# Designing a minibinder against a TusA family sulfurtransferase

The target is a sulfurtransferase TusA family protein from an Actinomycetes bacterium.

Target sequence: MDTQVATQVDARGLVCPMPTIRLGQAIRKVEIGELVEVWTDDPGSKENMAAWCKNTGHELVANSADETTFKYTVRRKR

Starting binder sequence: QSRREMREEILRDMAELIKYYEKMSPKEAAADKRKGKRSKRLGKVAKKYGVSEDDIIDNYDIIKAMQ

Here is the predicted structure of the unmutated complex.
Amino acid sequence: MDTQVATQVDARGLVCPMPTIRLGQAIRKVEIGELVEVWTDDPGSKENMAAWCKNTGHELVANSADETTFKYTVRRKR
Amino acid sequence: QSRREMREEILRDMAELIKYYEKMSPKEAAADKRKGKRSKRLGKVAKKYGVSEDDIIDNYDIIKAMQ
């Protein structure tokens, strides 16, 4: 309850590197400690999201998927 | 436009940027203040994709791996 997603980013239909770019744009608009949820439709996006968080110092706190959509929850750390 | 076509177009646009930056680390490229040439090349890519220089730097390893 207390860790609500501050914003959601629909990156479905986009190809590498656009989903992580969109994530970075959204991260700058939320407060430190807040969460951004990104939606993609490319199975390879999990590796890219993990690499992006490692390279930028943000935290990949959760991921989930349904039939067509991958969702990544990232916490702004800095 | 198909997903494959989008990927090929992005790779073409990014190949020019990657070649330009291959002699520099991403941090050195961000610090390079030769605005004329670098800003113009980044400006074209930024306008086309709605991105900034910082967006590209934060994603350099991912972009380089696309090849």

All structures and binding outcomes described here are predicted by computation, and none has been measured.

## Helices 1 and 4, from target V15 to R28

Round 1 makes two swaps in the binder, M6Y and D55Y, and scores far below the starting design, which remains the baseline. Originally, M6 rests on target V15, while D55 lies against target I21, hydrogen-bonds to Q25 and forms a salt bridge with R28. The variant cannot be placed reliably on the target. Added bulk or lost charge could be responsible, but the two swaps cannot be separated here.

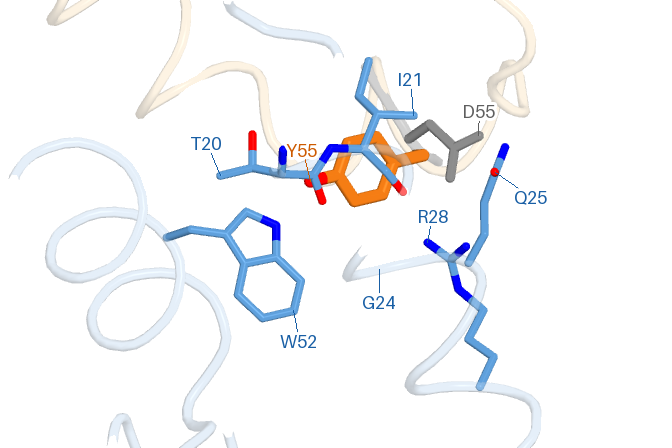
D55Y laid onto the earlier pose near target I21, Q25 and R28, with the old side chain gray, the new one orange and target residues blue. These views use one predicted model apiece and draw its polar contacts as dashes; the description keeps to bonds found in a majority of the models.

In round 2, A15G scores above the baseline and is carried forward. Neither alanine nor glycine at this helix 1 position keeps a contact with the target, but neighbouring binder M14 now settles against target P17. Removing the methyl group may let the helix adjust locally, an indirect benefit.

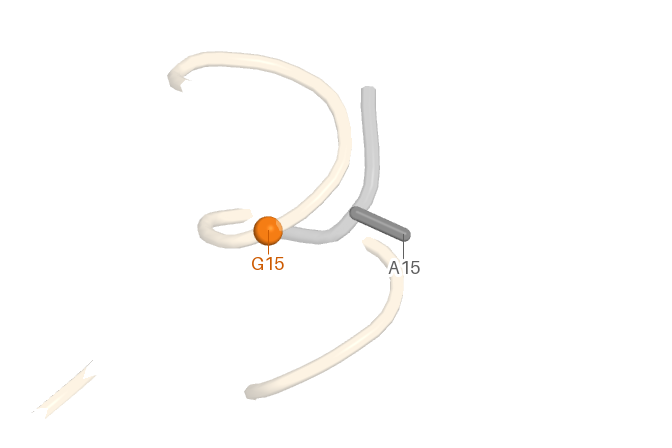
A15G, with no target residue near enough to be drawn.

Round 3 tries I10V, which also scores above the baseline and joins it. Isoleucine sits against target P17, whereas valine, one carbon smaller, only grazes V15, C16 and P17. On helix 4, binder D58 gains a salt bridge with target R28, so the advantage may come from how the whole binder seats itself.

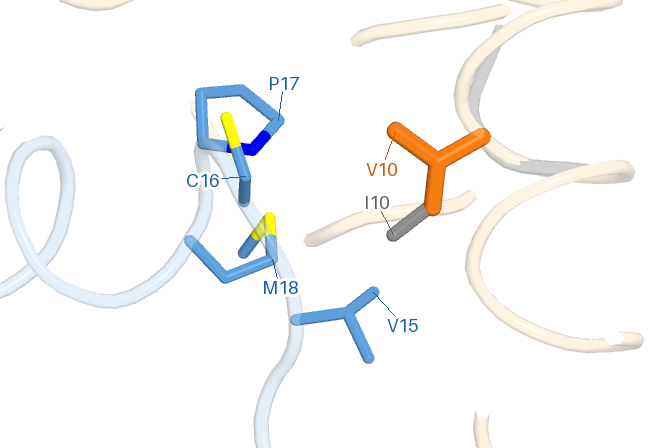
I10V beside target V15, C16, P17 and M18.

With M6F, round 4 lands far below the baseline. Both side chains lean on target V15. Binder R7 gains contact with V15 too, while binder I62 loses target P17. These small changes do not fully explain the drop, though a rigid ring may fit less well than flexible methionine.

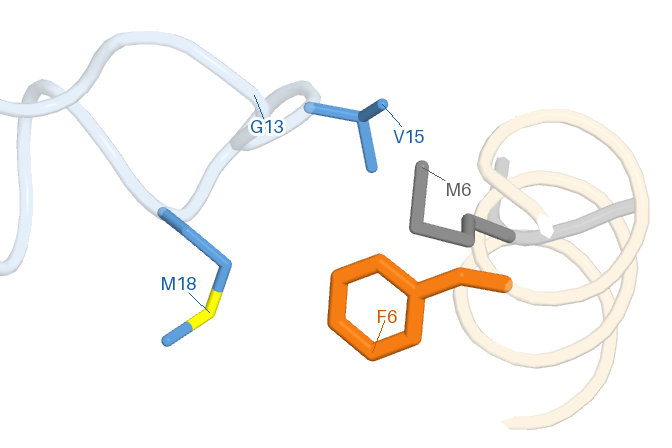
M6F beside target G13, V15 and M18.

Round 5 pairs I62T with M66L and scores below the baseline. I62 nestles among target P17, T20, N48 and W52, while threonine only brushes C16, P17 and N48. Leucine preserves the contact of M66 with target C16, and binder M14 gains target I21. The lost hydrophobic packing at position 62 is the likelier cause, although neither swap is tested alone.

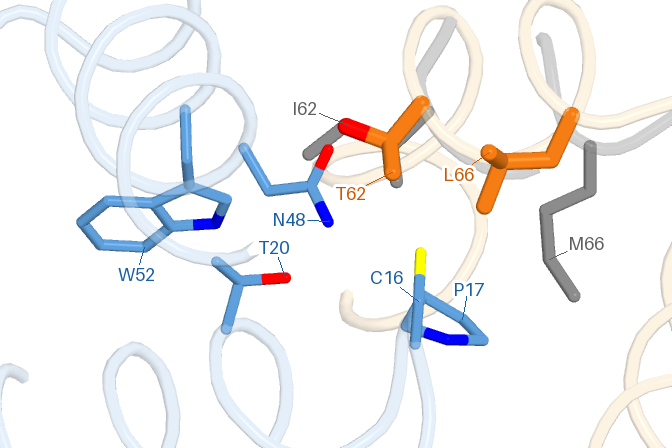
I62T and M66L with target C16, P17, T20, N48 and W52.

R3Y and S52L together put round 6 below the baseline. Tyrosine stays on target V15 but trades the salt bridge between R3 and target D41 for a hydrogen bond to D42. In the binder's loop, leucine presses against target R28, which serine hardly reaches. Binder N59 gains target P17, but binder D55 lets go of target Q25 and binder D58 loses its salt bridge to R28. The new contacts appear not to repay the polar ones lost.

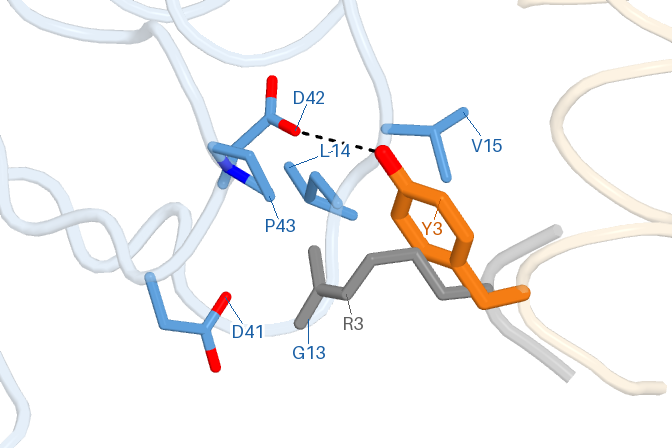
R3Y near target V15, D41 and D42.

Round 7 combines K19R and I62V, and the pair scores below the baseline. Binder position 19 has no lasting target contact either way. Valine keeps target P17, N48 and W52 but falls short of T20, which binder N59 now lies against, and the backbone of binder G50 loses its hydrogen bond to target Q25. As in round 5, a smaller residue at 62 is a plausible but unisolated cause.

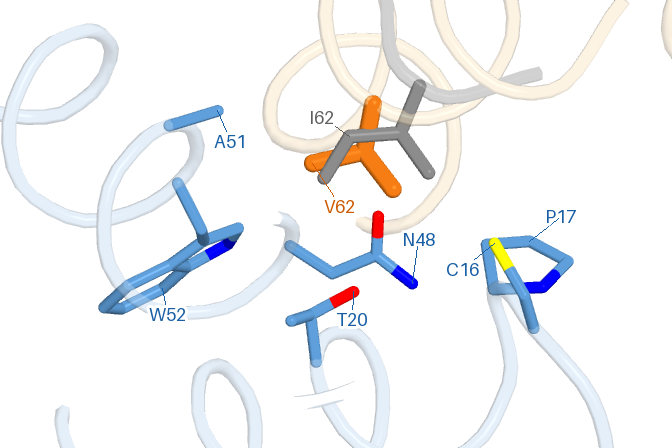
I62V among target P17, T20, N48 and W52.

D55P, in round 8, scores far below the baseline. Proline lies against target I21, G24 and Q25, but cannot supply aspartate's hydrogen bond to Q25 or salt bridge to R28. New contacts form, including backbone hydrogen bonds from binder Y49 and S52 to target R22 and Q25. However, binder I62 leaves target P17 and T20, and binder D58 leaves target T56. The missing carboxylate probably matters, and proline may also disturb helix 4.

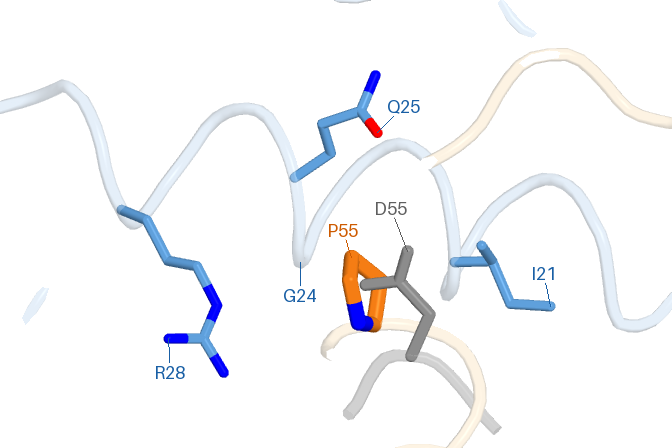
D55P facing target I21, G24, Q25 and R28.

Round 9 introduces R7L and comes in below the baseline. Arginine and leucine both merely skim target V15 and C16, so the local contacts offer little explanation. Farther away, binder N59 gains packing against target T20, while binder G50, D58 and I62 lose their links to target Q25, T56 and P17, respectively. The cost may be spread across the interface.

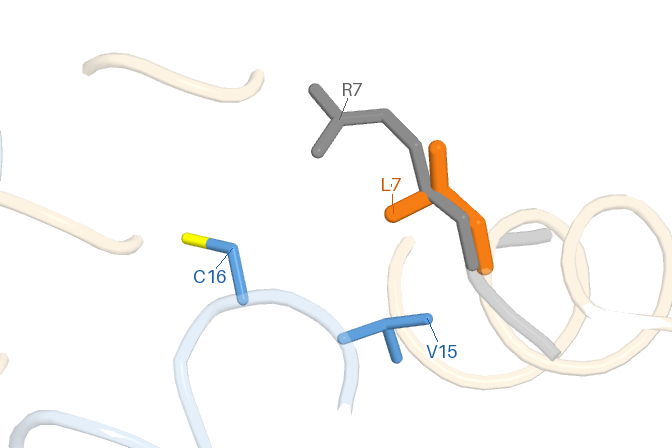
R7L next to target V15 and C16.

## Helix 4 along target C16, T20 and N55

Round 10 makes the swaps D61E and M66A, which together score above the baseline and are both carried forward. Glutamate, like aspartate, only just reaches target N55, and alanine gives up most of methionine's contact with target C16. Meanwhile, binder R7 settles onto target V15 and binder M14 onto I21, although binder I62 loses P17. Closer packing by helix 1 may explain the gain, which cannot be assigned to either swap alone.

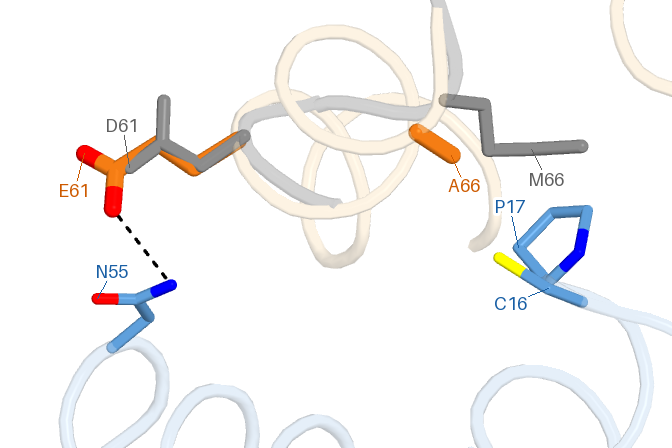
M66A and D61E with target C16, P17 and N55.

In round 11, N59F scores far below the new baseline. Asparagine hydrogen-bonds to target T20 and fits against T20 and I21. With phenylalanine, no dependable arrangement of the complex emerges. The ring cannot make that hydrogen bond and is probably too large for the space.

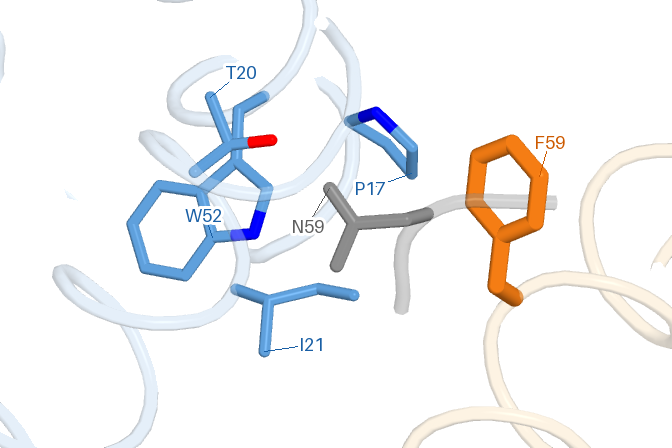
N59F laid onto the earlier pose, with target P17, T20, I21 and W52.

## Charged positions on helices 1 and 2

E8R leaves round 12 about level with the baseline and is not kept. Neither side chain holds a contact with the target, which may be why even a reversal of charge makes so little difference.

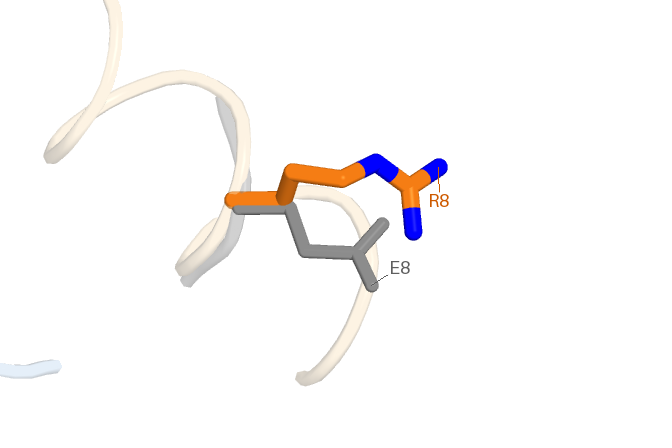
E8R, with no target residue within drawing range.

Round 13 reverses another charge with R3E and scores below the baseline. Arginine lies on target V15 and pairs with target D41. Glutamate loses the salt bridge and scarcely meets V15. An acidic side chain is probably unwelcome beside target D41 and D42, and this single swap supports the suspicion that losing R3 contributes to the result of round 6.

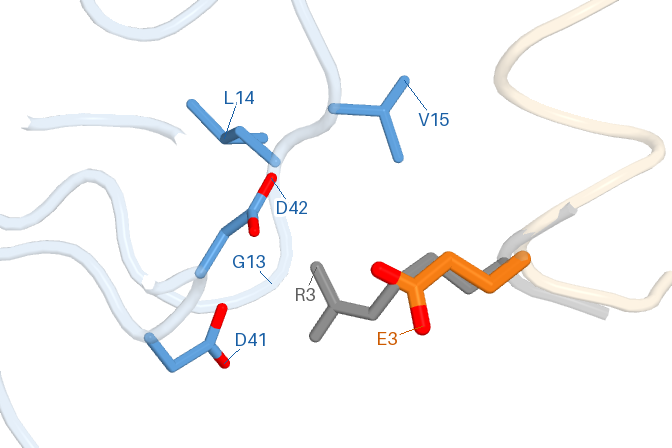
R3E near target V15, D41 and D42.

In round 14, K35R scores roughly even with the baseline, so lysine stays. The swap preserves the positive charge on helix 2, and neither residue engages the target consistently.

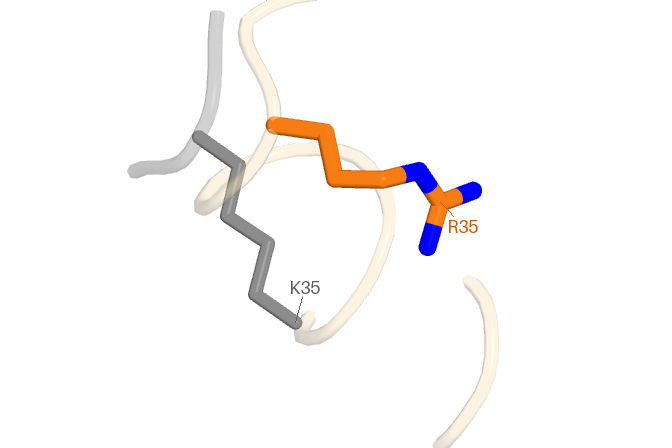
K35R, with the old binder laid onto the new pose and no target residue close enough to show.

## The target-facing side of helix 4

Round 15 tests N59M, which falls far below the baseline. The snug fit of asparagine against target T20 and I21 gives way to a complex with no reliable placement. Methionine is more flexible than phenylalanine, but it too is larger than asparagine and lacks the amide, so flexibility does not seem to be enough.

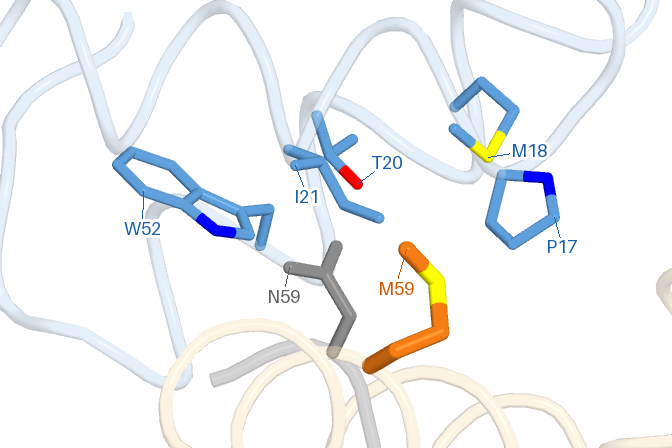
N59M among target P17, M18, T20, I21 and W52.

N59H, in round 16, also scores far below the baseline. Histidine keeps the hydrogen bond to target T20 and the contact with I21, and it reaches C16 and P17 as well. Yet the binder shifts: its M6 gains target G13, its M14 leaves target I21, and its D55 loses both packing and hydrogen bonding with target Q25. Taken together, the swaps at 59 suggest that asparagine's compact shape matters, since keeping the hydrogen bond does not rescue a larger residue.

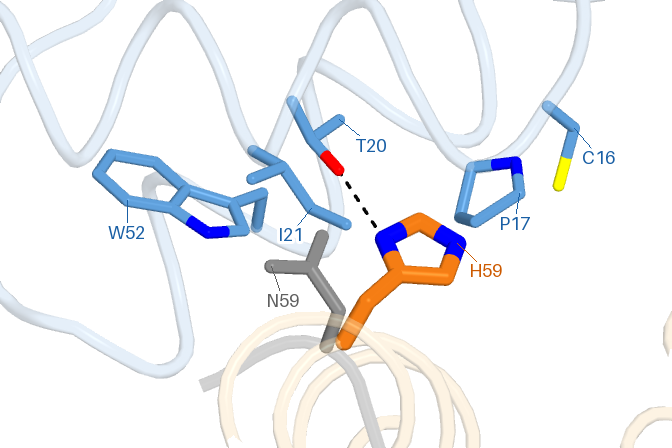
N59H among target C16, P17, T20, I21 and W52.

Round 17 brings D55T and scores far below the baseline. Aspartate touches target I21, hydrogen-bonds to Q25 and pairs with R28, whereas the threonine variant has no trustworthy docked position. Threonine is small and polar but uncharged. Like tyrosine and proline, it lacks the carboxylate, which points to that group as the feature this site needs.

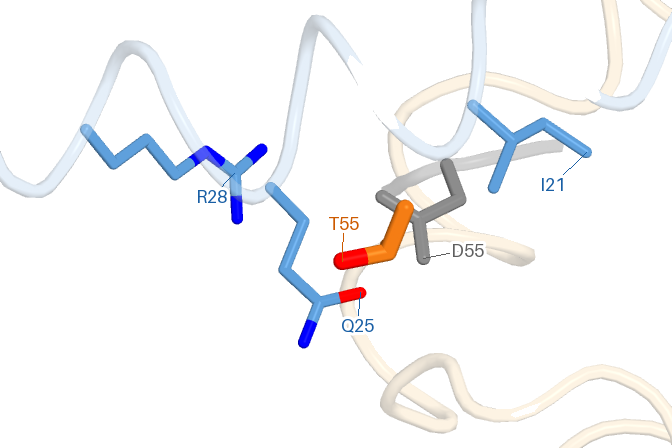
D55T facing target I21, Q25 and R28.

With A66W, round 18 scores far below the baseline. Alanine lightly touches target C16, while tryptophan finds no stable target contact, and binder M14 loses target I21. The large ring may interfere with the seating of the binder while adding no packing of its own.

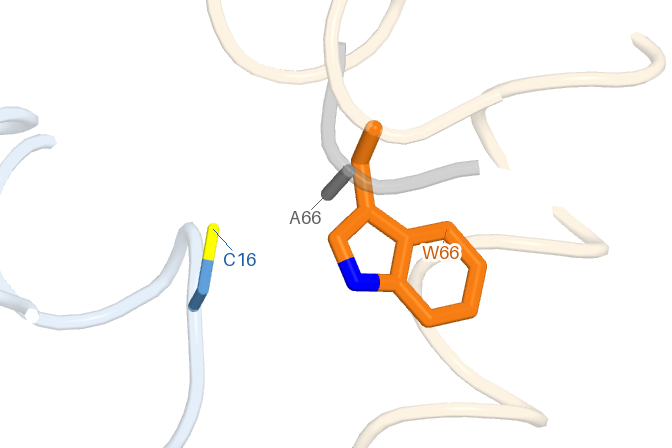
A66W beside target C16.

## The whole interface

The best design is the baseline from round 10, carrying I10V, A15G, D61E and M66A. It scores far above the starting design, and its interface is predicted with confidence.

Final binder sequence: QSRREMREEVLRDMGELIKYYEKMSPKEAAADKRKGKRSKRLGKVAKKYGVSEDDIIDNYEIIKAAQ

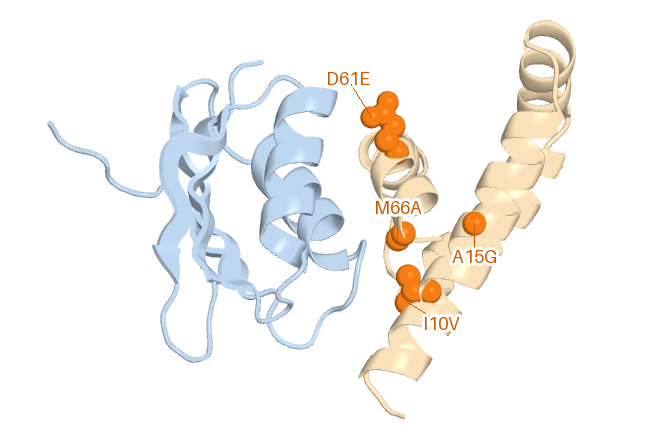
The final complex, with the target pale blue, the binder pale orange and the side chains that differ from the start as orange spheres.

The predictions favor a binder anchored by short polar side chains on helix 4. Position 55 calls for aspartate to engage target Q25 and R28, supported by binder D58 on R28 and T56. Position 59 calls for asparagine against target T20 and I21. Beside them, binder I62 covers target T20, N48 and W52, and binder I63 meets P17. Isoleucine looks preferable at 62, although the smaller residues are tested only in paired swaps.

On helix 1, the predictions favor arginine at 3 to pair with target D41, with methionine at 6 and arginine at 7 around target V15. Binder L11 and M14 provide hydrophobic cover for target C16, P17 and I21. From helix 3 and the following loop, binder Y49 and V51 rest on target M18 and I21, while the G50 backbone hydrogen-bonds to target Q25.

The changes to avoid are aromatic bulk at binder positions 6 and 66, larger residues at 59, an acid at 3 and loss of the carboxylate at 55. Every predicted gain includes a trimmed side chain, at 10, 15 or 66 (the last together with D61E), and comes with new contacts made by other residues. The predictions thus favor keeping the anchors intact and using smaller side chains at those flanking positions, probably because they give the anchors and their neighbours room to settle.